Interviewer: The target is a Tox-PL domain-containing protein from Chitinophaga fulva: MEKGRAPSFLENYFGRKFTYNLTIDQIKGRVGKPGDLGIVISIRGGGSAHVFNIYNNRGIIQFLDAQTGKVANLKDNYKVFGLLRTN

The starting nanobody, numbered sequentially like the target, is: QVQLVESGGGLVQAGGSLRLSCAASGSVFSNPIVGWYRQAPGKQRELVATINAYGLTSYADSVKGRFTISRDNAKNTVYLQMNSLKPEDTAVYYCRHLQLYGSDASLYWGQGTQVTVSS

Predicted complex (target, then binder):
Amino acid sequence: MEKGRAPSFLENYFGRKFTYNLTIDQIKGRVGKPGDLGIVISIRGGGSAHVFNIYNNRGIIQFLDAQTGKVANLKDNYKVFGLLRTN
Amino acid sequence: QVQLVESGGGLVQAGGSLRLSCAASGSVFSNPIVGWYRQAPGKQRELVATINAYGLTSYADSVKGRFTISRDNAKNTVYLQMNSLKPEDTAVYYCRHLQLYGSDASLYWGQGTQVTVSS
């Protein structure tokens, strides 16, 4: 078992890098095909971060909380968004 | 904590099939991503397939159409069904769980299972 920060562990796990400083619309454009998957990192002004899954479900883009699997709250004072595509 | 045991590897002729299992014990399903990696001698580790908490899957281009990852939550087990095996699939296969907690992560892995595909 190894513990650490989610962004670096995700990048190492998938062999890909987060792209930061995206708007939500830019993120949606990067998962524009049905079946597209990714992980969104959302960073508050104080530096705290949360990760969400993003999934294009037959043209409907869903943001889902990575821990609970429920609809993510994107209105929680986030300043910076990043995306890592997983497929 | 989580303990992972891979099984199901072995020697098989080209064109054959194997099913790998990754059995987990302990506190599983706090939203893990589960993936199968493989590493052949002298090569870099390759991410082969992943399955997330929602059952959504992804595959490396080299195995699409031949391999299927699936999960049985009742048994805390993830499977990799490998069909139409090729000598190039020869490797040690590793199962890895990535559990996410807000901005933190825990990574768990097993010891691996050898797959050898003869021509």
């Amino acid at each position: 078992m190894e513990k650490g920060r989610a962004p670096s562990f995700l990048e190492n796990y998938f062999g890909r890098k987060f792209t930061y400083n995206l708007t939500i619309d830019q993120i949606k454009g990067r998962v524009g095909k049905p079946g597209d998957l990714g992980i969104v990192i959302s960073i508050r002004g104080g530096g705290s971060a949360h990760v969400f899954n993003i999934y294009n479900n037959r043209g409907i883009i869903q943001f889902l909380d990575a821990q609970t699997g429920k609809v993510a709250n994107l209105k929680d004072n986030y300043k910076v968004f990043g995306l890592l595509r997983t497929n | 904590q989580v303990q992972l045991v891979e099984s199901g590897g072995g020697l098989v002729q080209a064109g054959g099939s194997l099913r790998l299992s990754c059995a987990a014990s302990g506190s599983v399903f706090s939203n893990p991503i589960v993936g199968w990696y493989r590493q052949a001698p002298g090569k870099q580790r390759e991410l082969v397939a992943t399955i997330n908490a929602y059952g959504l899957t992804s595959y490396a281009d080299s195995v699409k159409g031949r391999f299927t990852i699936s999960r049985d939550n009742a048994k805390n087990t993830v499977y990799l069904q490998m069909n139409s095996l090729k000598p190039e699939d020869t490797a040690v296969y590793y199962c890895r769980h990535l559990q996410l907690y807000g901005s933190d992560a825990s990574l768990y892995w097993g010891q691996g299972t050898q797959v050898t595909v003869s021509s």

Designer: Structures and binding changes alike are computed predictions, not measurements.

Interviewer: The first step is Y101V, where the binder's CDR3 tyrosine grazes target Gln67. What happens?

Designer: A predicted loss, so the starting design remains the reference, which only gains replace. Valine also grazes Gln67, leaving no local explanation, though binder Ser58 loses its hydrogen bond to target Thr86.

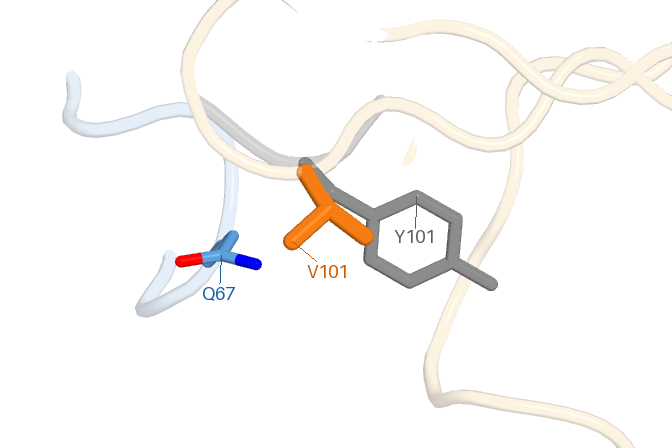
Y101V beside target Gln67, with the old side chain gray, the new orange and the target blue. The close-ups each come from a single predicted structure, whose polar contacts are dashed; the text counts only contacts that most of the models share.

Interviewer: And L100V? This CDR3 leucine rests against target Leu10.

Designer: That brings a predicted loss. Valine meets target Ile39 instead, with a backbone hydrogen bond to Asn53. Binder Leu47 and Tyr54 lose contacts, suggesting a shifted pose.

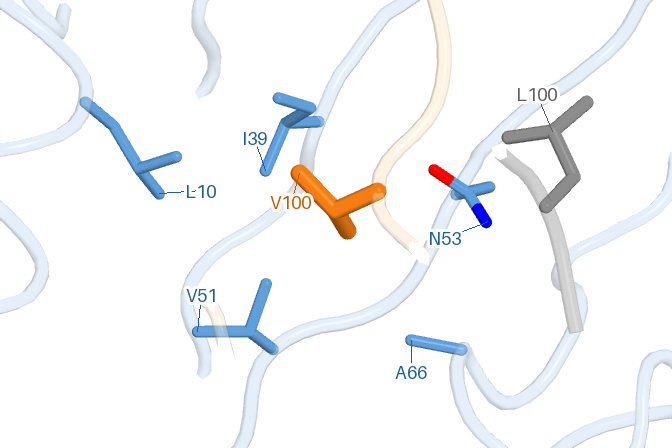
L100V near target Leu10, Ile39 and Asn53, with the old binder laid onto the new pose.

Interviewer: L107W changes a CDR3 leucine that touches target Phe9 and Tyr13 and pairs backbones with Glu2.

Designer: The predicted loss is large, and no reliable pose emerges. Tryptophan may be too bulky here.

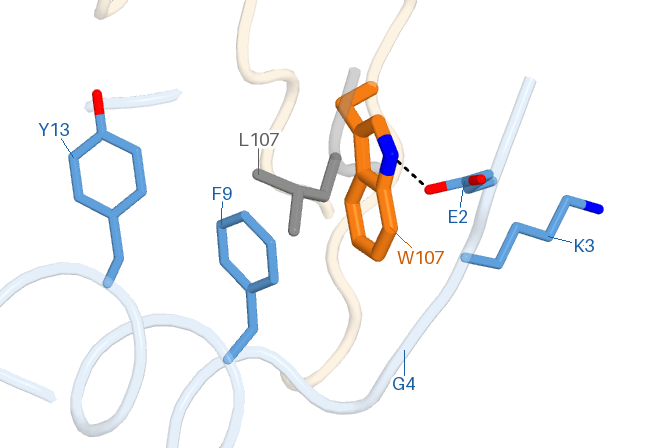
L107W with target Glu2, Phe9 and Tyr13.

Interviewer: What about Y54W with S106I? In CDR2, Tyr54 contacts target Leu64, Gly69 and the Asp65 backbone, while CDR3's Ser106 skims target Glu2 and Lys3.

Designer: Predicted binding is essentially unchanged. Tryptophan lies against target Asn53 and Leu64, isoleucine against Met1 and Lys3. New packing may offset lost hydrogen bonds.

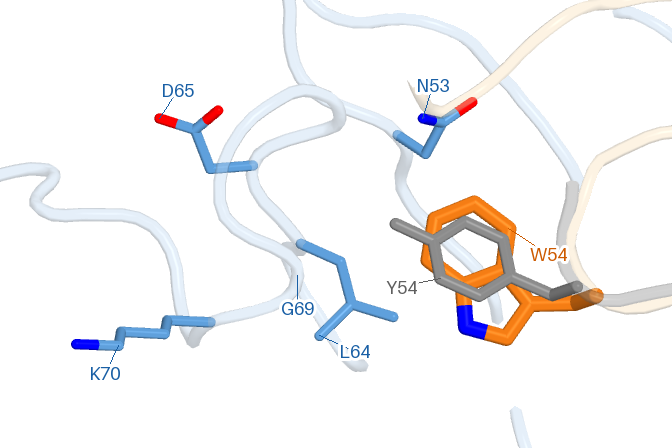
Y54W among target Asn53, Leu64 and Asp65.

Interviewer: D104Q replaces the CDR3 aspartate that forms a salt bridge with target Arg5.

Designer: The prediction holds level. Glutamine only brushes target Gly4, Arg5 and Ala6, so the bridge seems dispensable.

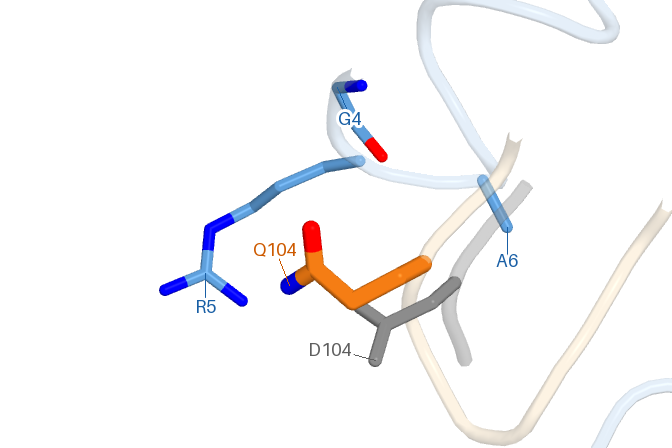
D104Q beside target Gly4, Arg5 and Ala6.

Interviewer: How does N31R fare? This CDR1 asparagine hydrogen-bonds to the target's Ala66 backbone and touches Gln67.

Designer: About the same in predicted binding. Arginine finds no stable contact, suggesting the asparagine contributes little.

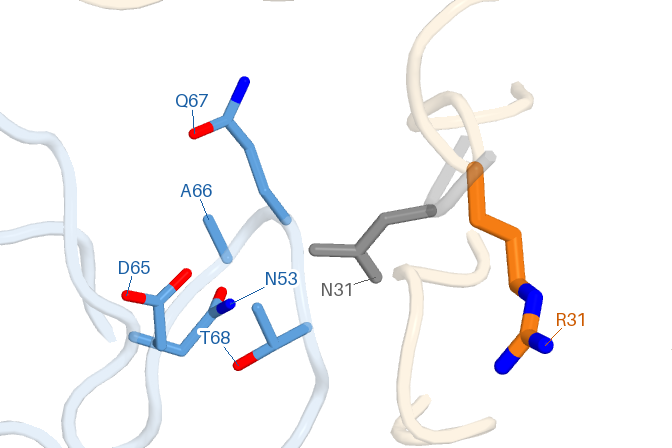
N31R near target Ala66 and Gln67.

Interviewer: In CDR2, Thr50 sits against target Phe14. What does T50I do?

Designer: It causes a large predicted loss, with no dependable pose. The site may need threonine's smaller size or its hydroxyl.

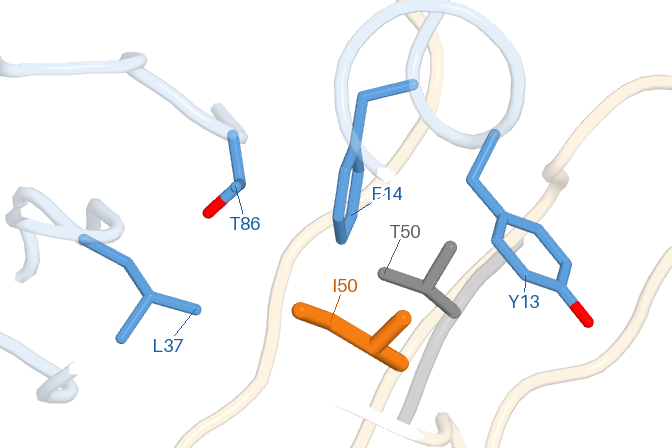
T50I with target Tyr13 and Phe14.

Interviewer: Nearby, N52M changes an asparagine that scarcely reaches target Leu37 and Asn53.

Designer: A predicted gain makes this the new reference. Methionine nestles against target Leu37, Ile39 and Thr86, while binder Ala53 and Tyr54 pick up target Ala66. A flexible nonpolar chain probably suits this largely hydrophobic patch better than an amide.

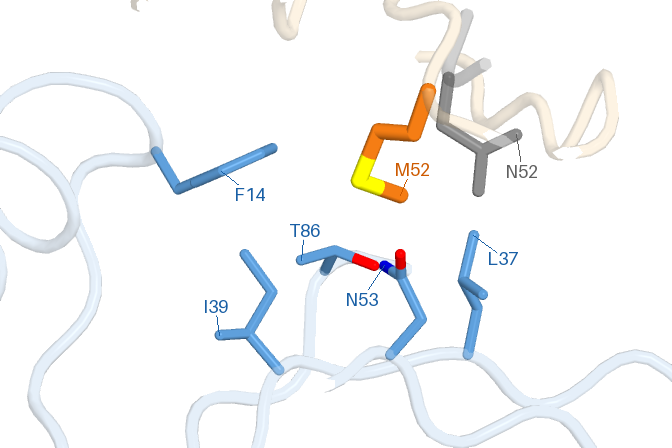
N52M among target Leu37, Ile39 and Thr86.

Interviewer: Binder Tyr54 now covers target Leu64, Asp65, Ala66 and Gly69. What about Y54D?

Designer: There is a large predicted loss. Aspartate hydrogen-bonds to target Asn53 and keeps Leu64 and Gly69, but gives up the others. Burying a charge beside leucine is probably costly.

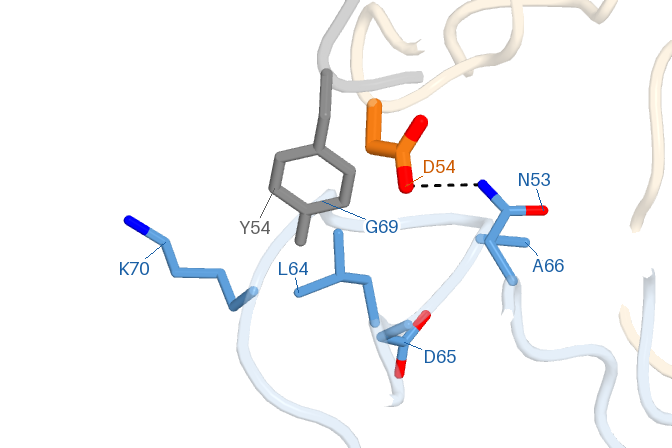
Y54D near target Asn53, Leu64 and Gly69.

Interviewer: Y54L replaces that same tyrosine, alongside L107S at the leucine contacting target Glu2, Phe9 and Tyr13.

Designer: Together they give a predicted gain, and both join the reference. Leu54 touches only target Leu64, while Ser107 retains the backbone pairing and target Phe9. Binder Asn31 and Val34 gain hydrogen bonds, so the interface may settle differently, but neither mutation can be credited alone.

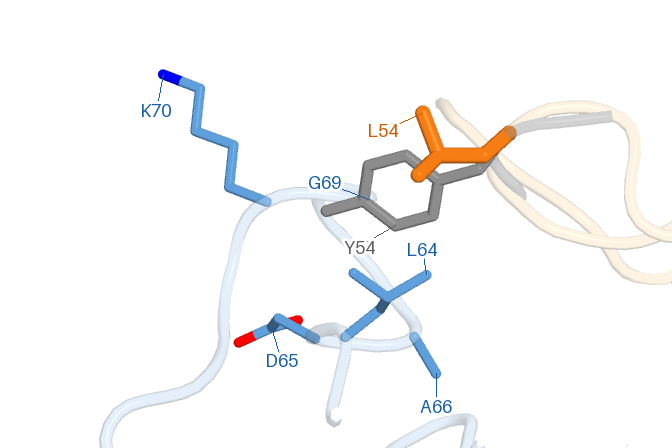
Y54L beside target Leu64, Asp65 and Ala66.

Interviewer: R96A shortens a CDR3 arginine that hydrogen-bonds to target Asn12 and leans on Tyr13.

Designer: A large loss is predicted. Alanine hardly reaches that tyrosine, suggesting arginine's length and polar tip matter.

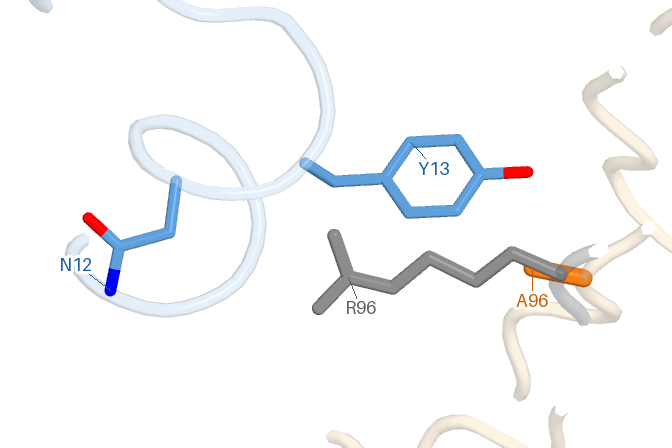
R96A with target Asn12 and Tyr13.

Interviewer: And L100M, where the leucine now touches target Leu10 and Val51?

Designer: It comes out as a predicted loss. Methionine keeps both partners, so these contacts don't explain it. Given the valine result, leucine's shape may simply fit better.

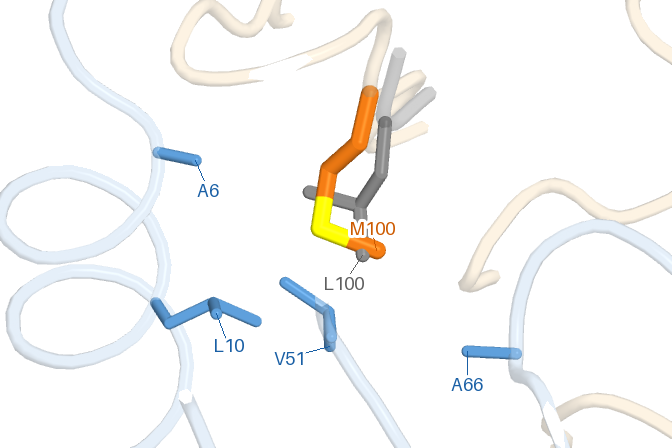
L100M near target Leu10 and Val51.

Interviewer: S30K comes with A105L. CDR1's Ser30 grazes target Gln67, while CDR3's Ala105 pairs backbones with target Gly4 and touches Ala6 and Phe9.

Designer: The pair produces a large predicted loss. Lysine skims target Thr68. Leucine adds target Leu10, but binder Leu98 loses hold of that residue and Phe9. Crowding is plausible, though the two effects aren't separated.

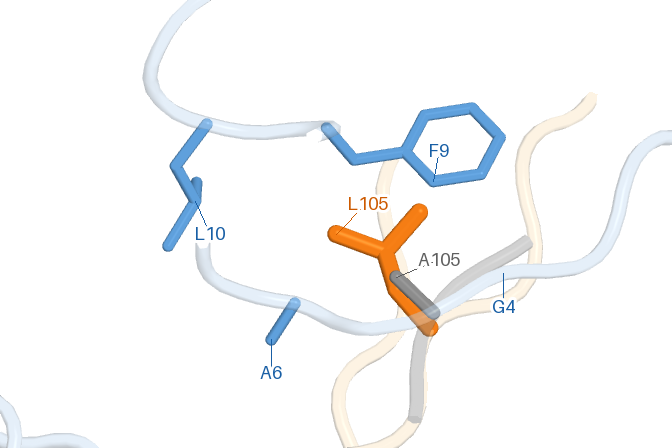
A105L among target Gly4, Ala6, Phe9 and Leu10.

Interviewer: What of L98F with D104G? Binder Leu98 rests on target Phe9, Leu10 and Tyr13, while binder Asp104 now only brushes target Gly4 through Ala6.

Designer: The predicted loss is large. Both positions keep their partners, but binder Leu100, Ser103 and Ser107 lose packing. The ring may displace its neighbours, or glycine may loosen the loop.

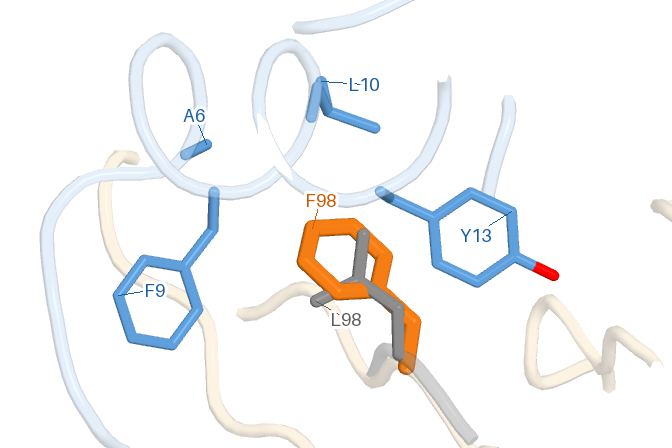
L98F with target Phe9, Leu10 and Tyr13.

Interviewer: S103E alters a CDR3 serine that pairs backbones with target Ala6 and touches Ala49.

Designer: Predicted binding hardly moves. Glutamate keeps those contacts, adding a salt bridge to target Arg5 and a hydrogen bond to the Ala49 backbone. The cost of shedding water may cancel the benefit.

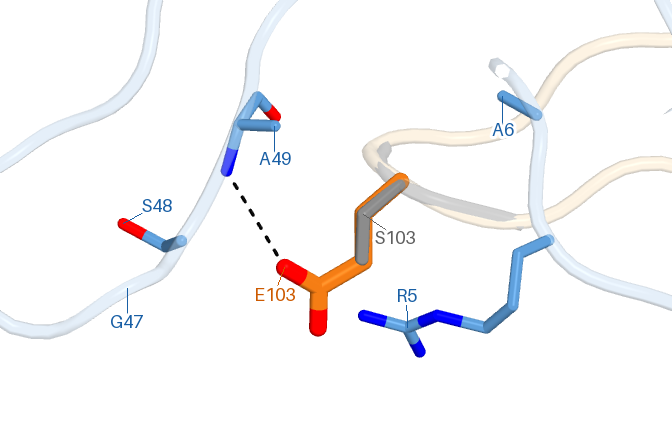
S103E beside target Arg5, Ala6 and Ala49.

Interviewer: And Y108N, where the CDR3 tyrosine lies against target Met1?

Designer: A loss is predicted. Asparagine still touches the methionine but offers less nonpolar surface, which may be the reason.

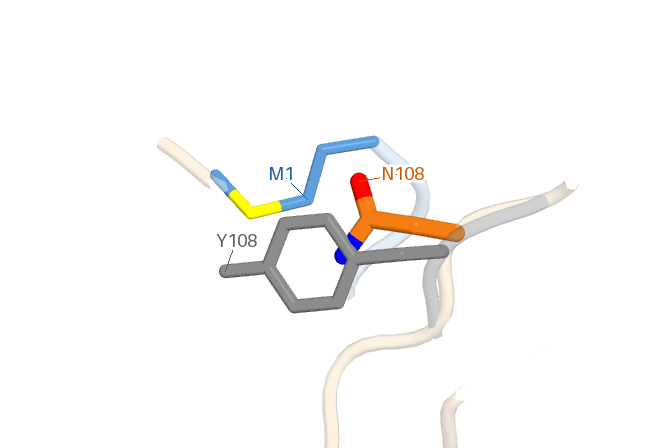
Y108N next to target Met1.

Interviewer: D104W returns to the aspartate skimming target Gly4, Arg5 and Ala6.

Designer: No appreciable change is predicted. Tryptophan settles against the first two, yet this position seems tolerant of very different side chains.

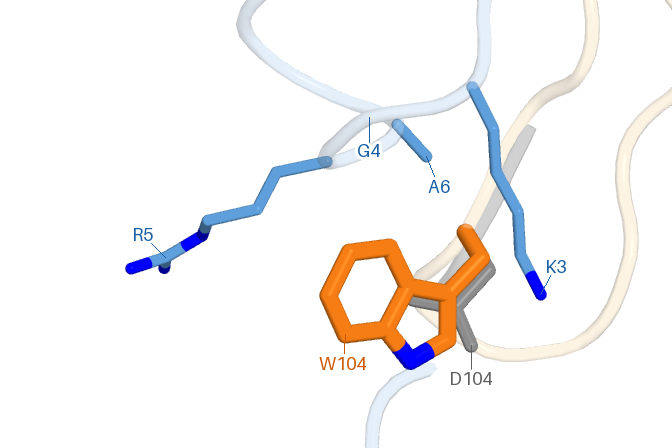
D104W near target Gly4 and Arg5.

Interviewer: How about G35E with R96Y? The backbone of CDR1's Gly35 hydrogen-bonds to target Tyr13, and binder Arg96 contacts target Asn12 and Tyr13.

Designer: They bring a large predicted loss and no trustworthy pose. Either could crowd the space around that target tyrosine.

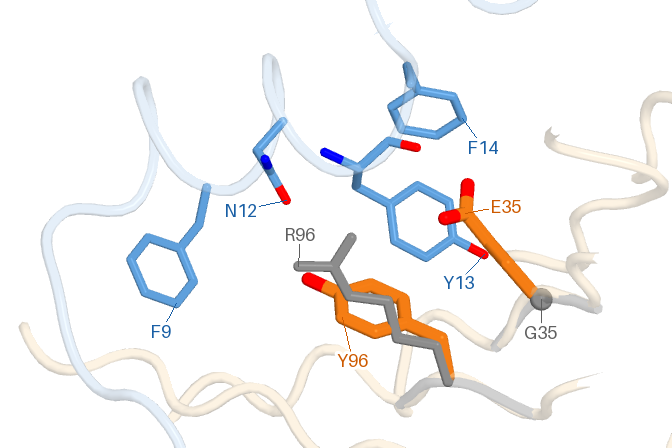
G35E and R96Y near target Asn12 and Tyr13, with the variant laid onto the earlier pose.

Interviewer: L54F changes the CDR2 leucine that touches target Leu64.

Designer: This yields a predicted gain and becomes the reference. Phenylalanine spreads across target Leu64, Asp65, Ala66 and Gly69, and binder Ala53 regains target Ala66. The flat ring probably covers this surface more fully than leucine.

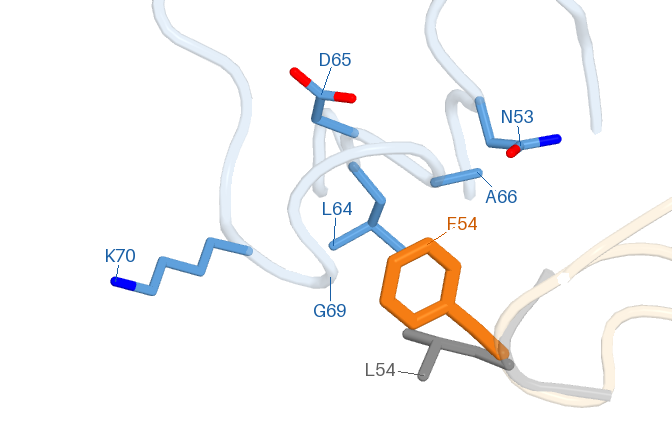
L54F among target Leu64, Asp65, Ala66 and Gly69.

Interviewer: Which design is best overall?

Designer: The one carrying N52M, Y54F and L107S, a large predicted gain over the start: QVQLVESGGGLVQAGGSLRLSCAASGSVFSNPIVGWYRQAPGKQRELVATIMAFGLTSYADSVKGRFTISRDNAKNTVYLQMNSLKPEDTAVYYCRHLQLYGSDASSYWGQGTQVTVSS

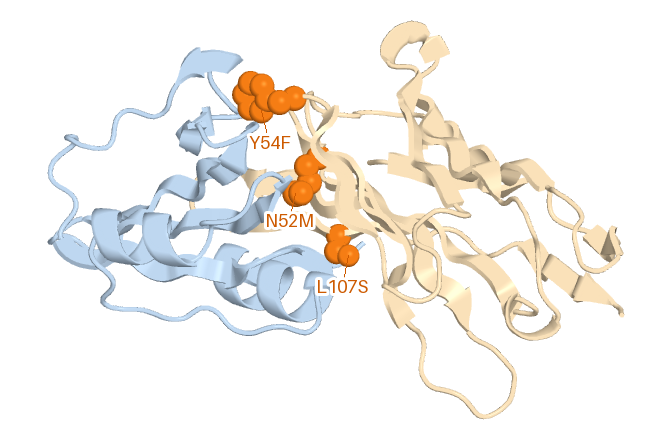
The final complex, with the target pale blue, the binder pale orange and side chains differing from the start as orange spheres.

Interviewer: What does this target want from a binder?

Designer: The predictions favor a close fit around the target helix bearing Phe9, Leu10, Tyr13 and Phe14. On the binder, that means small Thr50, long Arg96 and leucine at 100, and probably Gly35, Leu98 and Ala105, which change only in paired mutations. Binder residues 103, 105 and 107 pair backbones with the target's N-terminal stretch, while aromatic Tyr108 covers target Met1.

In CDR2, they favor phenylalanine at 54 and methionine at 52, although the methionine's contacts aren't evident in the final complex. They disfavor aspartate at 54, tryptophan at 107 and added bulk against the helix, and show little reward for salt bridges to target Arg5.